# Shaping a nanobody against a DUF370 protein

The target is a DUF370 domain-containing protein from Eubacteriales; the sequence shown may be just one domain of it. The site combines a helix, neighbouring strands and loops, and offers hydrophobic side chains interspersed with acidic ones.

Target sequence: MYVHLGADLSIPFHMIVGIFDLDAIPESAEDTLAFMARAEKDAKLDLLVPDIPRSLIVSLDRSYLSAVSAQTLRARCSDQKHLQYEDLK

Starting nanobody (VHH): QVQLVETGGGLVQAGGSLRLSCAASGRSISRYTVAWFRQAPGTEREFVALINPGGDINYADSVKGRFVISRDNDKNMAYLQMNSLKSEDTAIYYCGAQKYGIKLLSTDPRFYLYWGQGTQVTVSS

Predicted starting complex, target first:
């Protein structure tokens, strides 16, 4: 089961650790900025399209900057959880 | 907290030069990416040039070869030398600082936490 993050990229749903909204970055978003800086330094931060990023997707092995909104991505992940839960039953 | 103040703006004829200064206080900016942005009436703030803590420099295509960014960490200053000025360079110029220097986000004004009040540059024909 894969979640489309934008551009041509989809990743397995179970790899997603978190989705962060970049449209609402407040002055106090230092933890998110520090994380992104470390991920970039380690060559583990990817910009999916040359457009203004709206979300940060943190996965188990790397992170992505996507032009897709965090709200849209969270909805895609919620749909995947719903399908998995129904399969288990 | 970092405070930034821009100086050096003014009126200049096309083809002329100006040097903008960005004075920082409160903390050393040596670990910050410092960038210049500009805003003309009725437009959004536009990236001009940046210099990160490692000394990497990036310019907007519209200013490459004409503008030179530099910094002096001992004086807690950054500079923008603007040469061969054109009427389309007319704008308020802002200096901004970003603590972590994220290259992929370095031209996006949303990720700059500290800003000066701006200095007006007017290029007449």
């Amino acid at each position: 089961m894969y979640v489309h993050l934008g551009a041509d990229l989809s990743i397995p749903f179970h790899m997603i650790v978190g989705i962060f909204d970049l449209d609402a970055i407040p002055e106090s978003a230092e933890d998110t900025l520090a994380f992104m800086a470390r991920a970039e330094k380690d060559a583990k931060l990817d910009l999916l399209v040359p457009d203004i990023p709206r979300s940060l997707i943190v996965s188990l092995d790397r992170s992505y900057l996507s032009a897709v909104s965090a709200q849209t991505l969270r909805a895609r992940c919620s749909d995947q959880k719903h399908l998995q839960y129904e399969d288990l039953k | 907290q970092v405070q930034l103040v821009e100086t050096g703006g003014g009126l200049v004829q096309a083809g002329g030069s100006l040097r903008l200064s960005c004075a920082a206080s409160g903390r050393s900016i040596s670990r910050y990416t410092v960038a210049w942005f500009r805003q003309a009436p009725g437009t959004e703030r536009e990236f001009v040039a940046l210099i990160n803590p490692g000394g990497d420099i990036n310019y907007a295509d519209s200013v490459k070869g004409r503008f030179v960014i530099s910094r002096d960490n001992d004086k807690n200053m950054a500079y923008l030398q603007m040469n061969s000025l054109k009427s389309e360079d007319t704008a308020i110029y802002y200096c901004g600082a970003q603590k972590y220097g994220i290259k992929l986000l370095s031209t996006d004004p949303r990720f700059y936490l500290y800003w000066g009040q701006g200095t007006q540059v007017t290029v007449s024909s």

Numbering runs sequentially along each chain, not by an antibody scheme. Nothing here is tested at the bench: all structures and binding effects are computed.

The starting binder engages through its CDR3 loop. Its Tyr100 and Ile102 lie on the target helix, while Leu104 and Leu105 reach the strands. Its Lys99 and Arg110 pair with target acids, and Phe111 meets target Leu22, Ile25 and Leu33. Each step is compared with the parent sequence, the best design up to that point. Every swap is in the binder, and in CDR3 unless noted.

## Step 1: S28T/D108H

S28T/D108H outperforms the starting design in silico and becomes the parent sequence. Binder Asp108 only grazes target Ile52, whereas His108 packs against it, and binder Tyr100 gains contact with target Glu30. Position 28, in CDR1, has no lasting contact either way. A ring plausibly suits isoleucine better than a carboxylate does, though the two swaps are not separated.

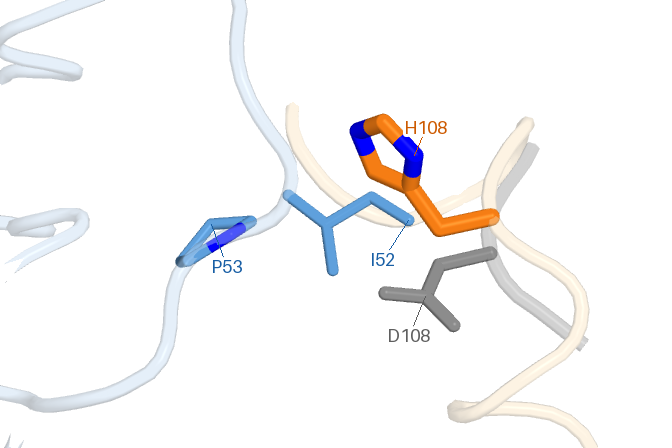
D108H beside target Ile52 and Pro53, with the old side chain gray, the new one orange and target residues blue. The close-ups each come from a single predicted structure, whose polar contacts are dashed; a bond that most other predictions lack is treated as absent in the text.

## Step 2: I57T

I57T ranks about the same, so the parent sequence stays. Neither isoleucine nor threonine at this CDR2 position holds a contact with the target, which probably explains why added polarity matters little.

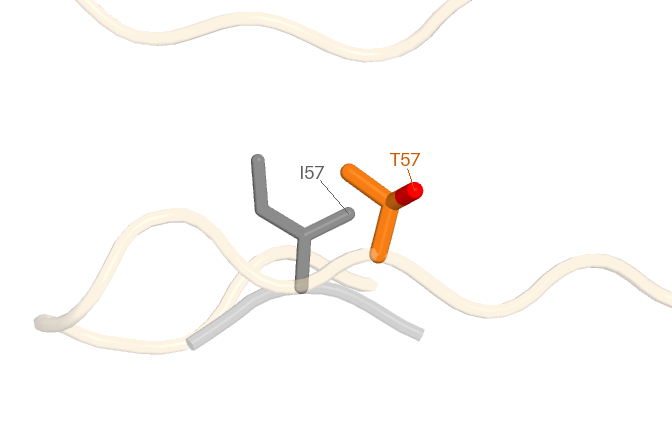
I57T, with no target residue near enough to draw.

## Step 3: F111I/L113E

The pair F111I/L113E is predicted to be harmless, but brings no gain and is not kept. Binder Phe111 rests on target Leu22, Ile25 and Pro53; the smaller Ile111 meets Leu33 instead. Binder Leu113 lies against that same Leu33, while Glu113 finds no regular partner. One hydrophobic contact may be standing in for another.

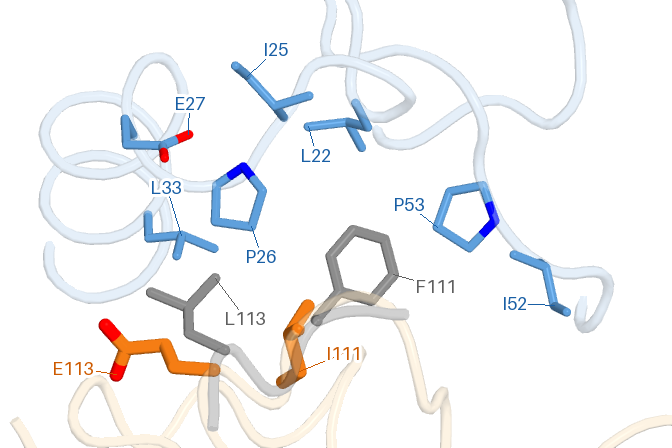
F111I/L113E near target Leu22, Ile25, Leu33 and Pro53.

## Step 4: I102N/K103N

With I102N/K103N the design ranks far worse and is discarded. In the parent sequence, Ile102 sits among target Leu33, Met36 and Ala37, and Lys103 lies against Glu40 and forms a backbone hydrogen bond to it. The variant has no reliable bound structure. A polar amide is a poor match for that nonpolar helix face, making position 102 the likelier cause.

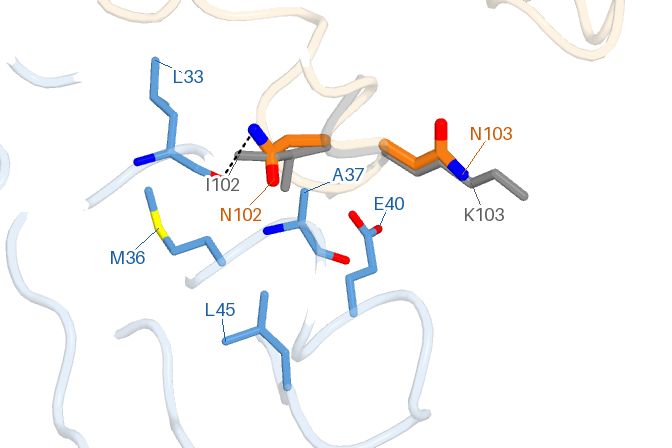
I102N/K103N with target Leu33, Met36, Ala37 and Glu40.

## Step 5: K99F/K103G

K99F/K103G is predicted to bind far more weakly and is dropped. Binder Lys99 forms a salt bridge with target Glu30, which phenylalanine cannot make. Glycine at 103 removes the side chain lying against target Glu40 and may loosen the backbone that bonds to it. The variant cannot be placed with confidence, and either swap could be responsible.

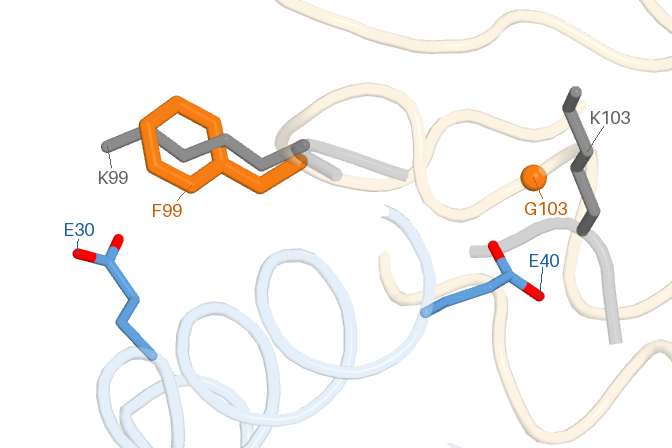
K99F/K103G laid onto the parent sequence's pose, near target Glu30 and Glu40.

## Step 6: G54D/G101Y

G54D/G101Y is superior by the score, by a large margin, and becomes the parent sequence. The contacts do not explain this. Binder position 54, in CDR2, stays clear of the target, and Tyr101 only skims Ala37 and Glu40, much as Gly101 skims Glu40. Binder Lys103 even loses its packing on Glu40, as does Phe111 on Leu22 and Ile25. Replacing flexible glycines may steady the loops, but neither swap can be credited alone.

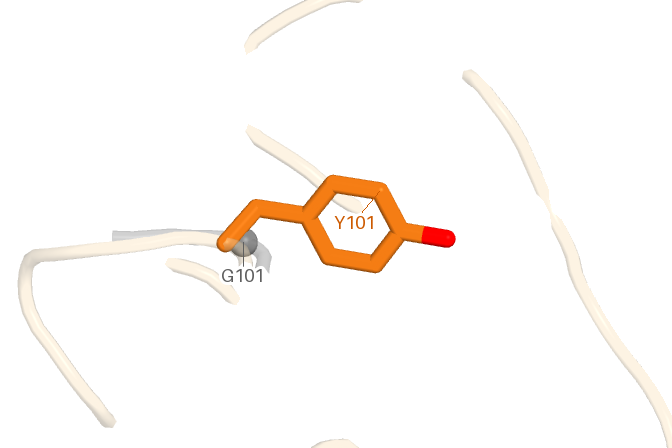
G101Y, with no target residue close enough to appear.

## Step 7: L104I/L113D

L104I/L113D underperforms in silico and is set aside. Binder Ile104 keeps the leucine's backbone hydrogen bond to target Glu40 and its packing on Leu45, Leu47 and Leu65. Leu113, now resting on target Pro26, becomes an aspartate that merely brushes Ile25, Pro26 and Glu27. The cost may come from lost packing and an acid near Glu27, or from isoleucine's different branching.

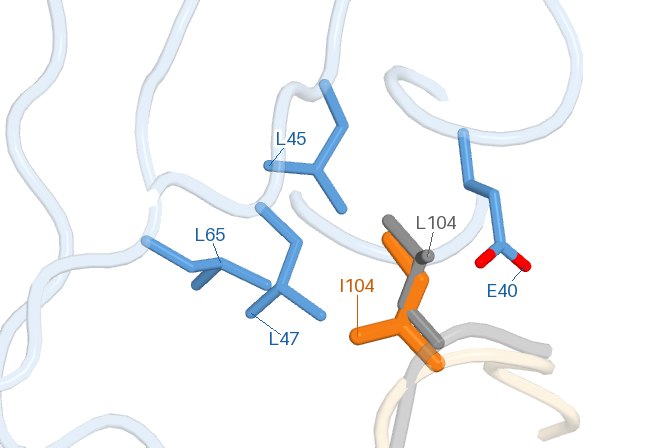
L104I among target Glu40, Leu45, Leu47 and Leu65.

## Step 8: R110Y

On its own, R110Y is predicted to bind more tightly, and it joins the parent sequence. Binder Arg110 makes a salt bridge with target Asp23, hydrogen-bonds to its backbone and leans on Ile52. Tyr110 gives up Asp23, keeps Ile52 and hydrogen-bonds to the backbone of Pro53. A ring with a polar tip appears to suit this spot better than a flexible cation, perhaps because water competes for an exposed salt bridge.

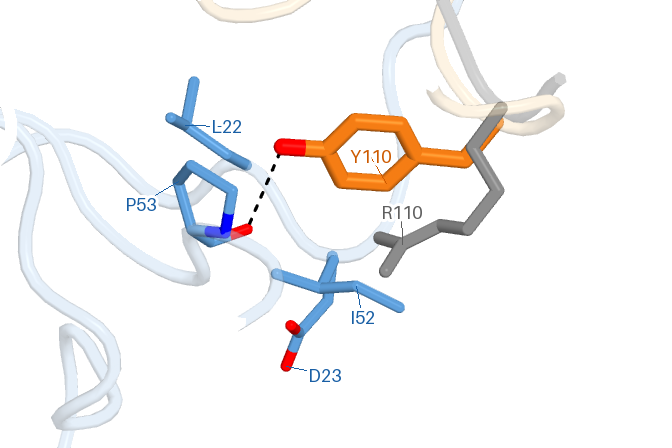
R110Y with target Leu22, Asp23, Ile52 and Pro53.

## Step 9: I102G/Y114F

The swaps I102G/Y114F are predicted to be very harmful and are not adopted. No dependable bound structure emerges. Binder Tyr114 has no sustained target contact to lose, whereas glycine at 102 removes the whole side chain that covers target Leu33, Met36 and Ala37. As in step 4, suspicion falls on losing Ile102.

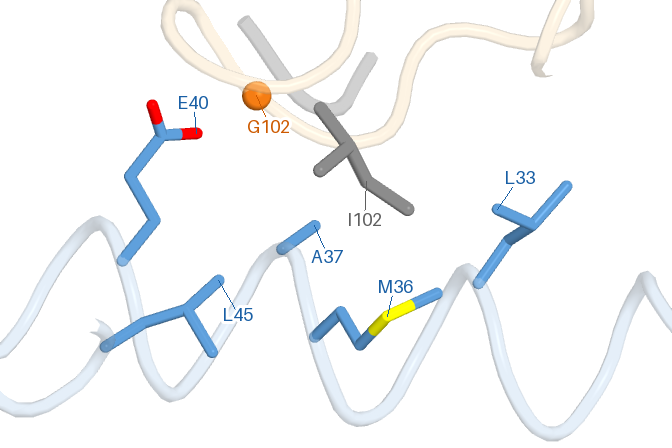
I102G facing target Leu33, Met36 and Ala37.

## Step 10: Y110W

Y110W ranks worse, so tyrosine stays. Binder Trp110 packs on target Leu22, Ile25 and Pro53, but loses Ile52 and the hydrogen bond to the Pro53 backbone. Other binder residues lose partners too: Ile102 leaves Leu33, Leu104 leaves Leu65, and His108 leaves Ile52. The larger ring seems to make room for itself at the expense of the rest of the loop.

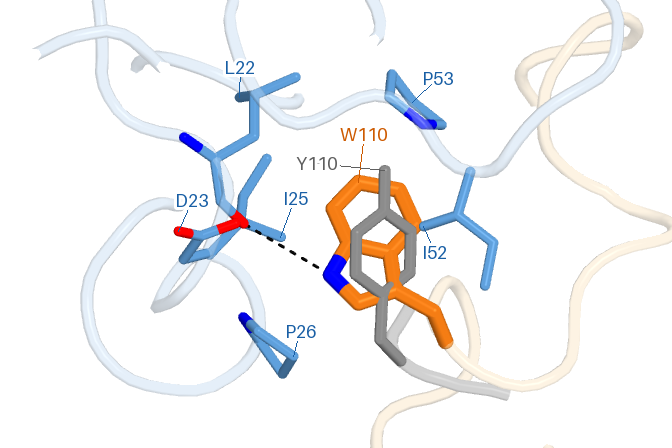
Y110W with target Leu22, Ile25, Ile52 and Pro53.

## Step 11: L105M/Y110R

L105M/Y110R is inferior by the score and is not retained. Binder Met105 keeps target Pro53 and Leu65 but exchanges Met36 for Leu22. Arg110 recovers the Asp23 salt bridge and still meets Ile52, yet it lacks tyrosine's bond to Pro53 and sits near the like charge of target Arg54. Undoing step 8 could account for the decline, leaving methionine's own effect unclear.

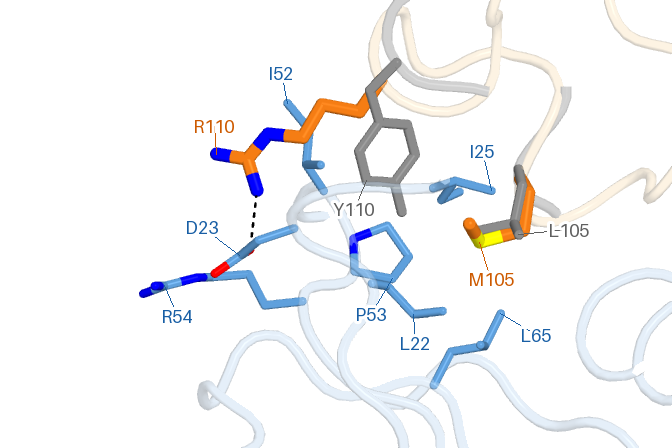
L105M/Y110R near target Leu22, Asp23, Pro53, Arg54 and Leu65.

## Step 12: Q98L

The single swap Q98L underperforms by a wide margin in silico and is rejected. Binder Leu98 packs on target Leu33, which Gln98 hardly reaches, and Phe111 regains Ile25. However, binder Tyr110 abandons its bond to the Pro53 backbone, instead packing on Asp23 and bonding to that residue's backbone. Glutamine may support the shape of CDR3 from its base, though the contacts do not fully explain so large a drop.

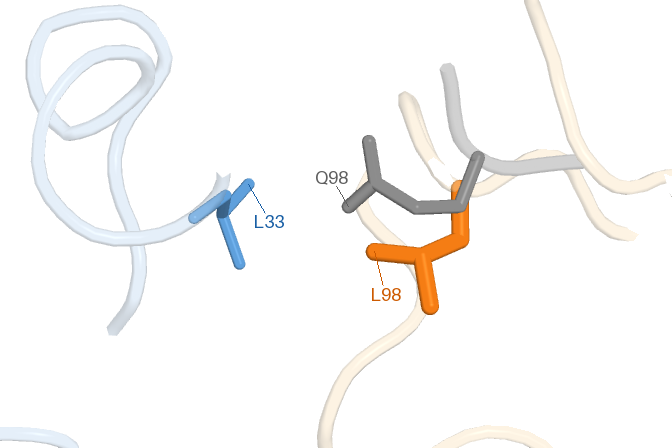
Q98L beside target Leu33.

## Step 13: Y101I/Y114G

For Y101I/Y114G the prediction is weaker binding, and the parent sequence stands. Binder Ile101 grazes target Ala37 and Glu40 just as tyrosine does, position 114 remains out of contact, and Lys103 regains packing on Glu40. None of this explains the decline. Removing two aromatic rings may weaken the loop's internal support.

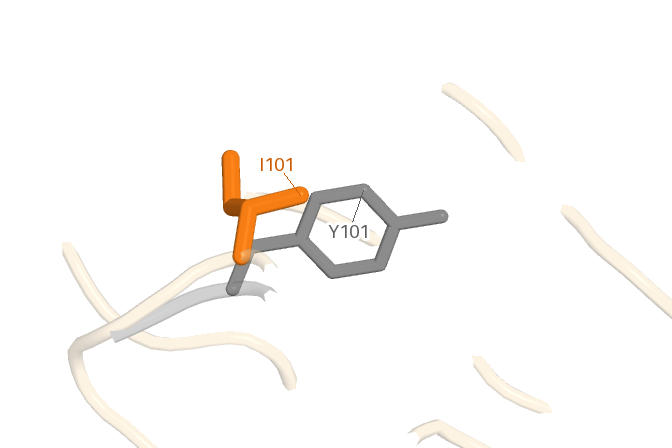
Y101I, with no target residue within drawing range.

## Step 14: Y101W/L105I

Y101W/L105I ranks worse and goes no further. Binder Trp101, despite its size, remains at the fringe of target Ala37 and Glu40. The clearer change is at 105, where leucine spans target Met36, Pro53 and Leu65 but isoleucine retains only Pro53. Branching closer to the backbone probably shortens its reach, although the tryptophan may also contribute.

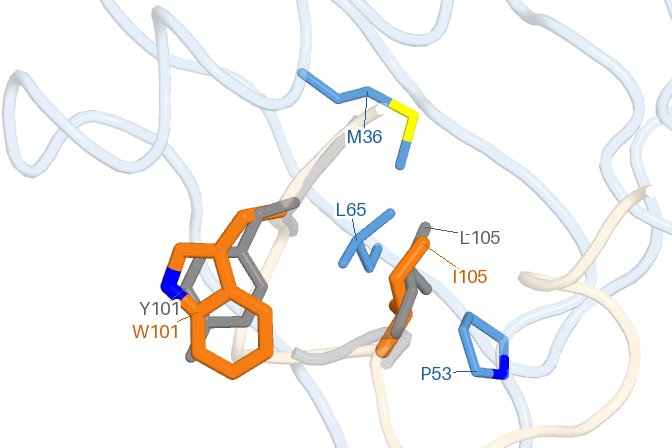
Y101W/L105I with target Met36, Pro53 and Leu65.

## Step 15: K103N/L113R

Together, K103N/L113R are predicted to be harmful and are left out. Binder Asn103 preserves the hydrogen bond to target Glu40, as a backbone interaction allows. Leu113 packs on target Pro26 and Glu27, while Arg113 makes only glancing contact and no salt bridge, a possible source of the loss. That the complex holds together with Asn103 strengthens the case against Asn102 in step 4.

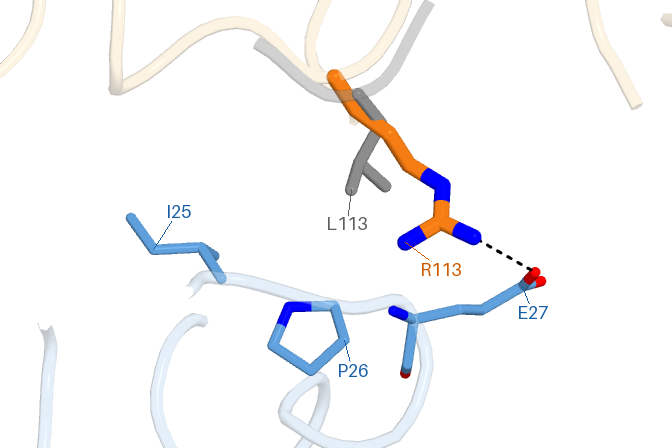
L113R near target Ile25, Pro26 and Glu27.

## Step 16: K103R/L104S

K103R/L104S is far inferior by the score and is abandoned. Binder Arg103 retains the backbone bond to target Glu40. Ser104, however, loses both its own bond to Glu40 and leucine's packing on Leu45, Leu47 and Leu65, and the binder shifts on the target. Serine is probably too small and polar for this hydrophobic patch, making it the likelier cause.

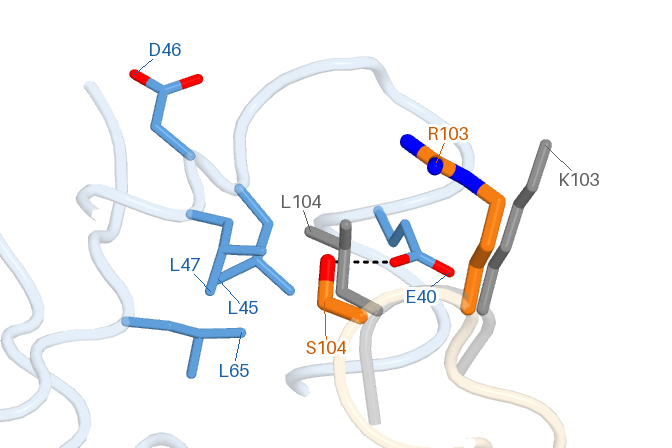
K103R/L104S with target Glu40, Leu45, Leu47 and Leu65.

## Step 17: I102R/L105I

Much weaker binding is predicted for I102R/L105I, so the parent sequence is unchanged. The variant has no trustworthy placement on the target. Since Ile105 still allows a bound structure in step 14, Arg102 is the main suspect: it brings a long, charged side chain to the site formed by target Leu33, Met36 and Ala37.

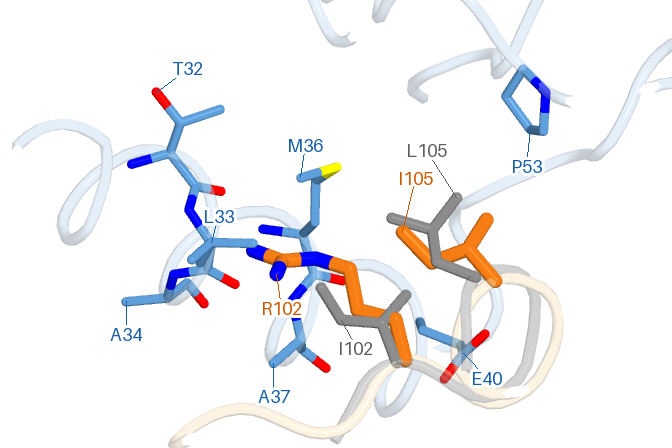
I102R/L105I laid onto the parent sequence's pose, near target Leu33, Met36, Ala37 and Pro53.

## Step 18: H108D/Y110R

H108D/Y110R, which restores two starting residues, underperforms in silico and is not carried forward. Both binder positions lose target Ile52: Asp108 only skirts Pro53, while Arg110 hydrogen-bonds to the backbones of Leu22 and Pro53. Binder Lys99 also loses its salt bridge with Glu30. New packing by binder Phe111 on Met36, and by Leu113 on Glu30 and Leu33, apparently does not compensate.

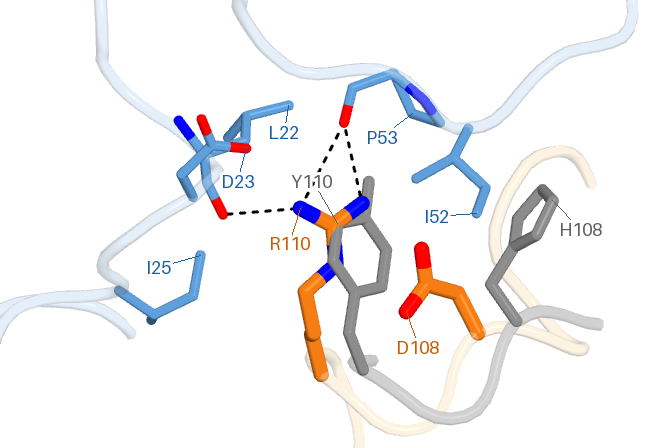
H108D/Y110R near target Leu22, Asp23, Ile52 and Pro53.

## The resulting design

The best design comes from step 8 and carries S28T/G54D/G101Y/D108H/R110Y. It ranks far better than the start, and its interface is predicted with moderate confidence.

Final sequence: QVQLVETGGGLVQAGGSLRLSCAASGRTISRYTVAWFRQAPGTEREFVALINPDGDINYADSVKGRFVISRDNDKNMAYLQMNSLKSEDTAIYYCGAQKYYIKLLSTHPYFYLYWGQGTQVTVSS

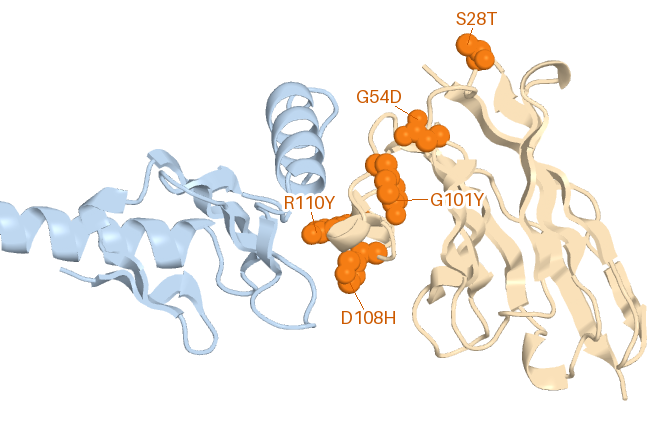
The whole final complex, with the target pale blue, the binder pale orange and side chains that differ from the start as orange spheres.

## What this target wants

The predictions favor a hydrophobic centre in the binder's CDR3: Ile102 on target Leu33, Met36 and Ala37; Leu104 on Leu45, Leu47 and Leu65; and Leu105 on Met36, Pro53 and Leu65. Every variant altering these positions ranks worse, though each also carries a second swap. The steepest losses accompany asparagine, glycine or arginine at 102 and serine at 104.

Around this centre, the modelled interface pairs binder Lys99 and Tyr100 with target Glu30, with Tyr100 also covering Leu33 and Ala34. The binder backbone at 103 and 104 bonds to Glu40. Near target Ile52 and Pro53, the predictions favor His108 and, most clearly, tyrosine at 110, which combines packing with a hydrogen bond. Binder Leu113 covers Pro26 and Glu27, and charged replacements there show no benefit.

The predictions also favor keeping binder Asp54 and Tyr101 together and retaining Gln98, although these hardly contact the target. They argue against small or polar side chains in the centre, tryptophan or arginine at 110, and leucine at 98, where a new hydrophobic contact comes with a much poorer design.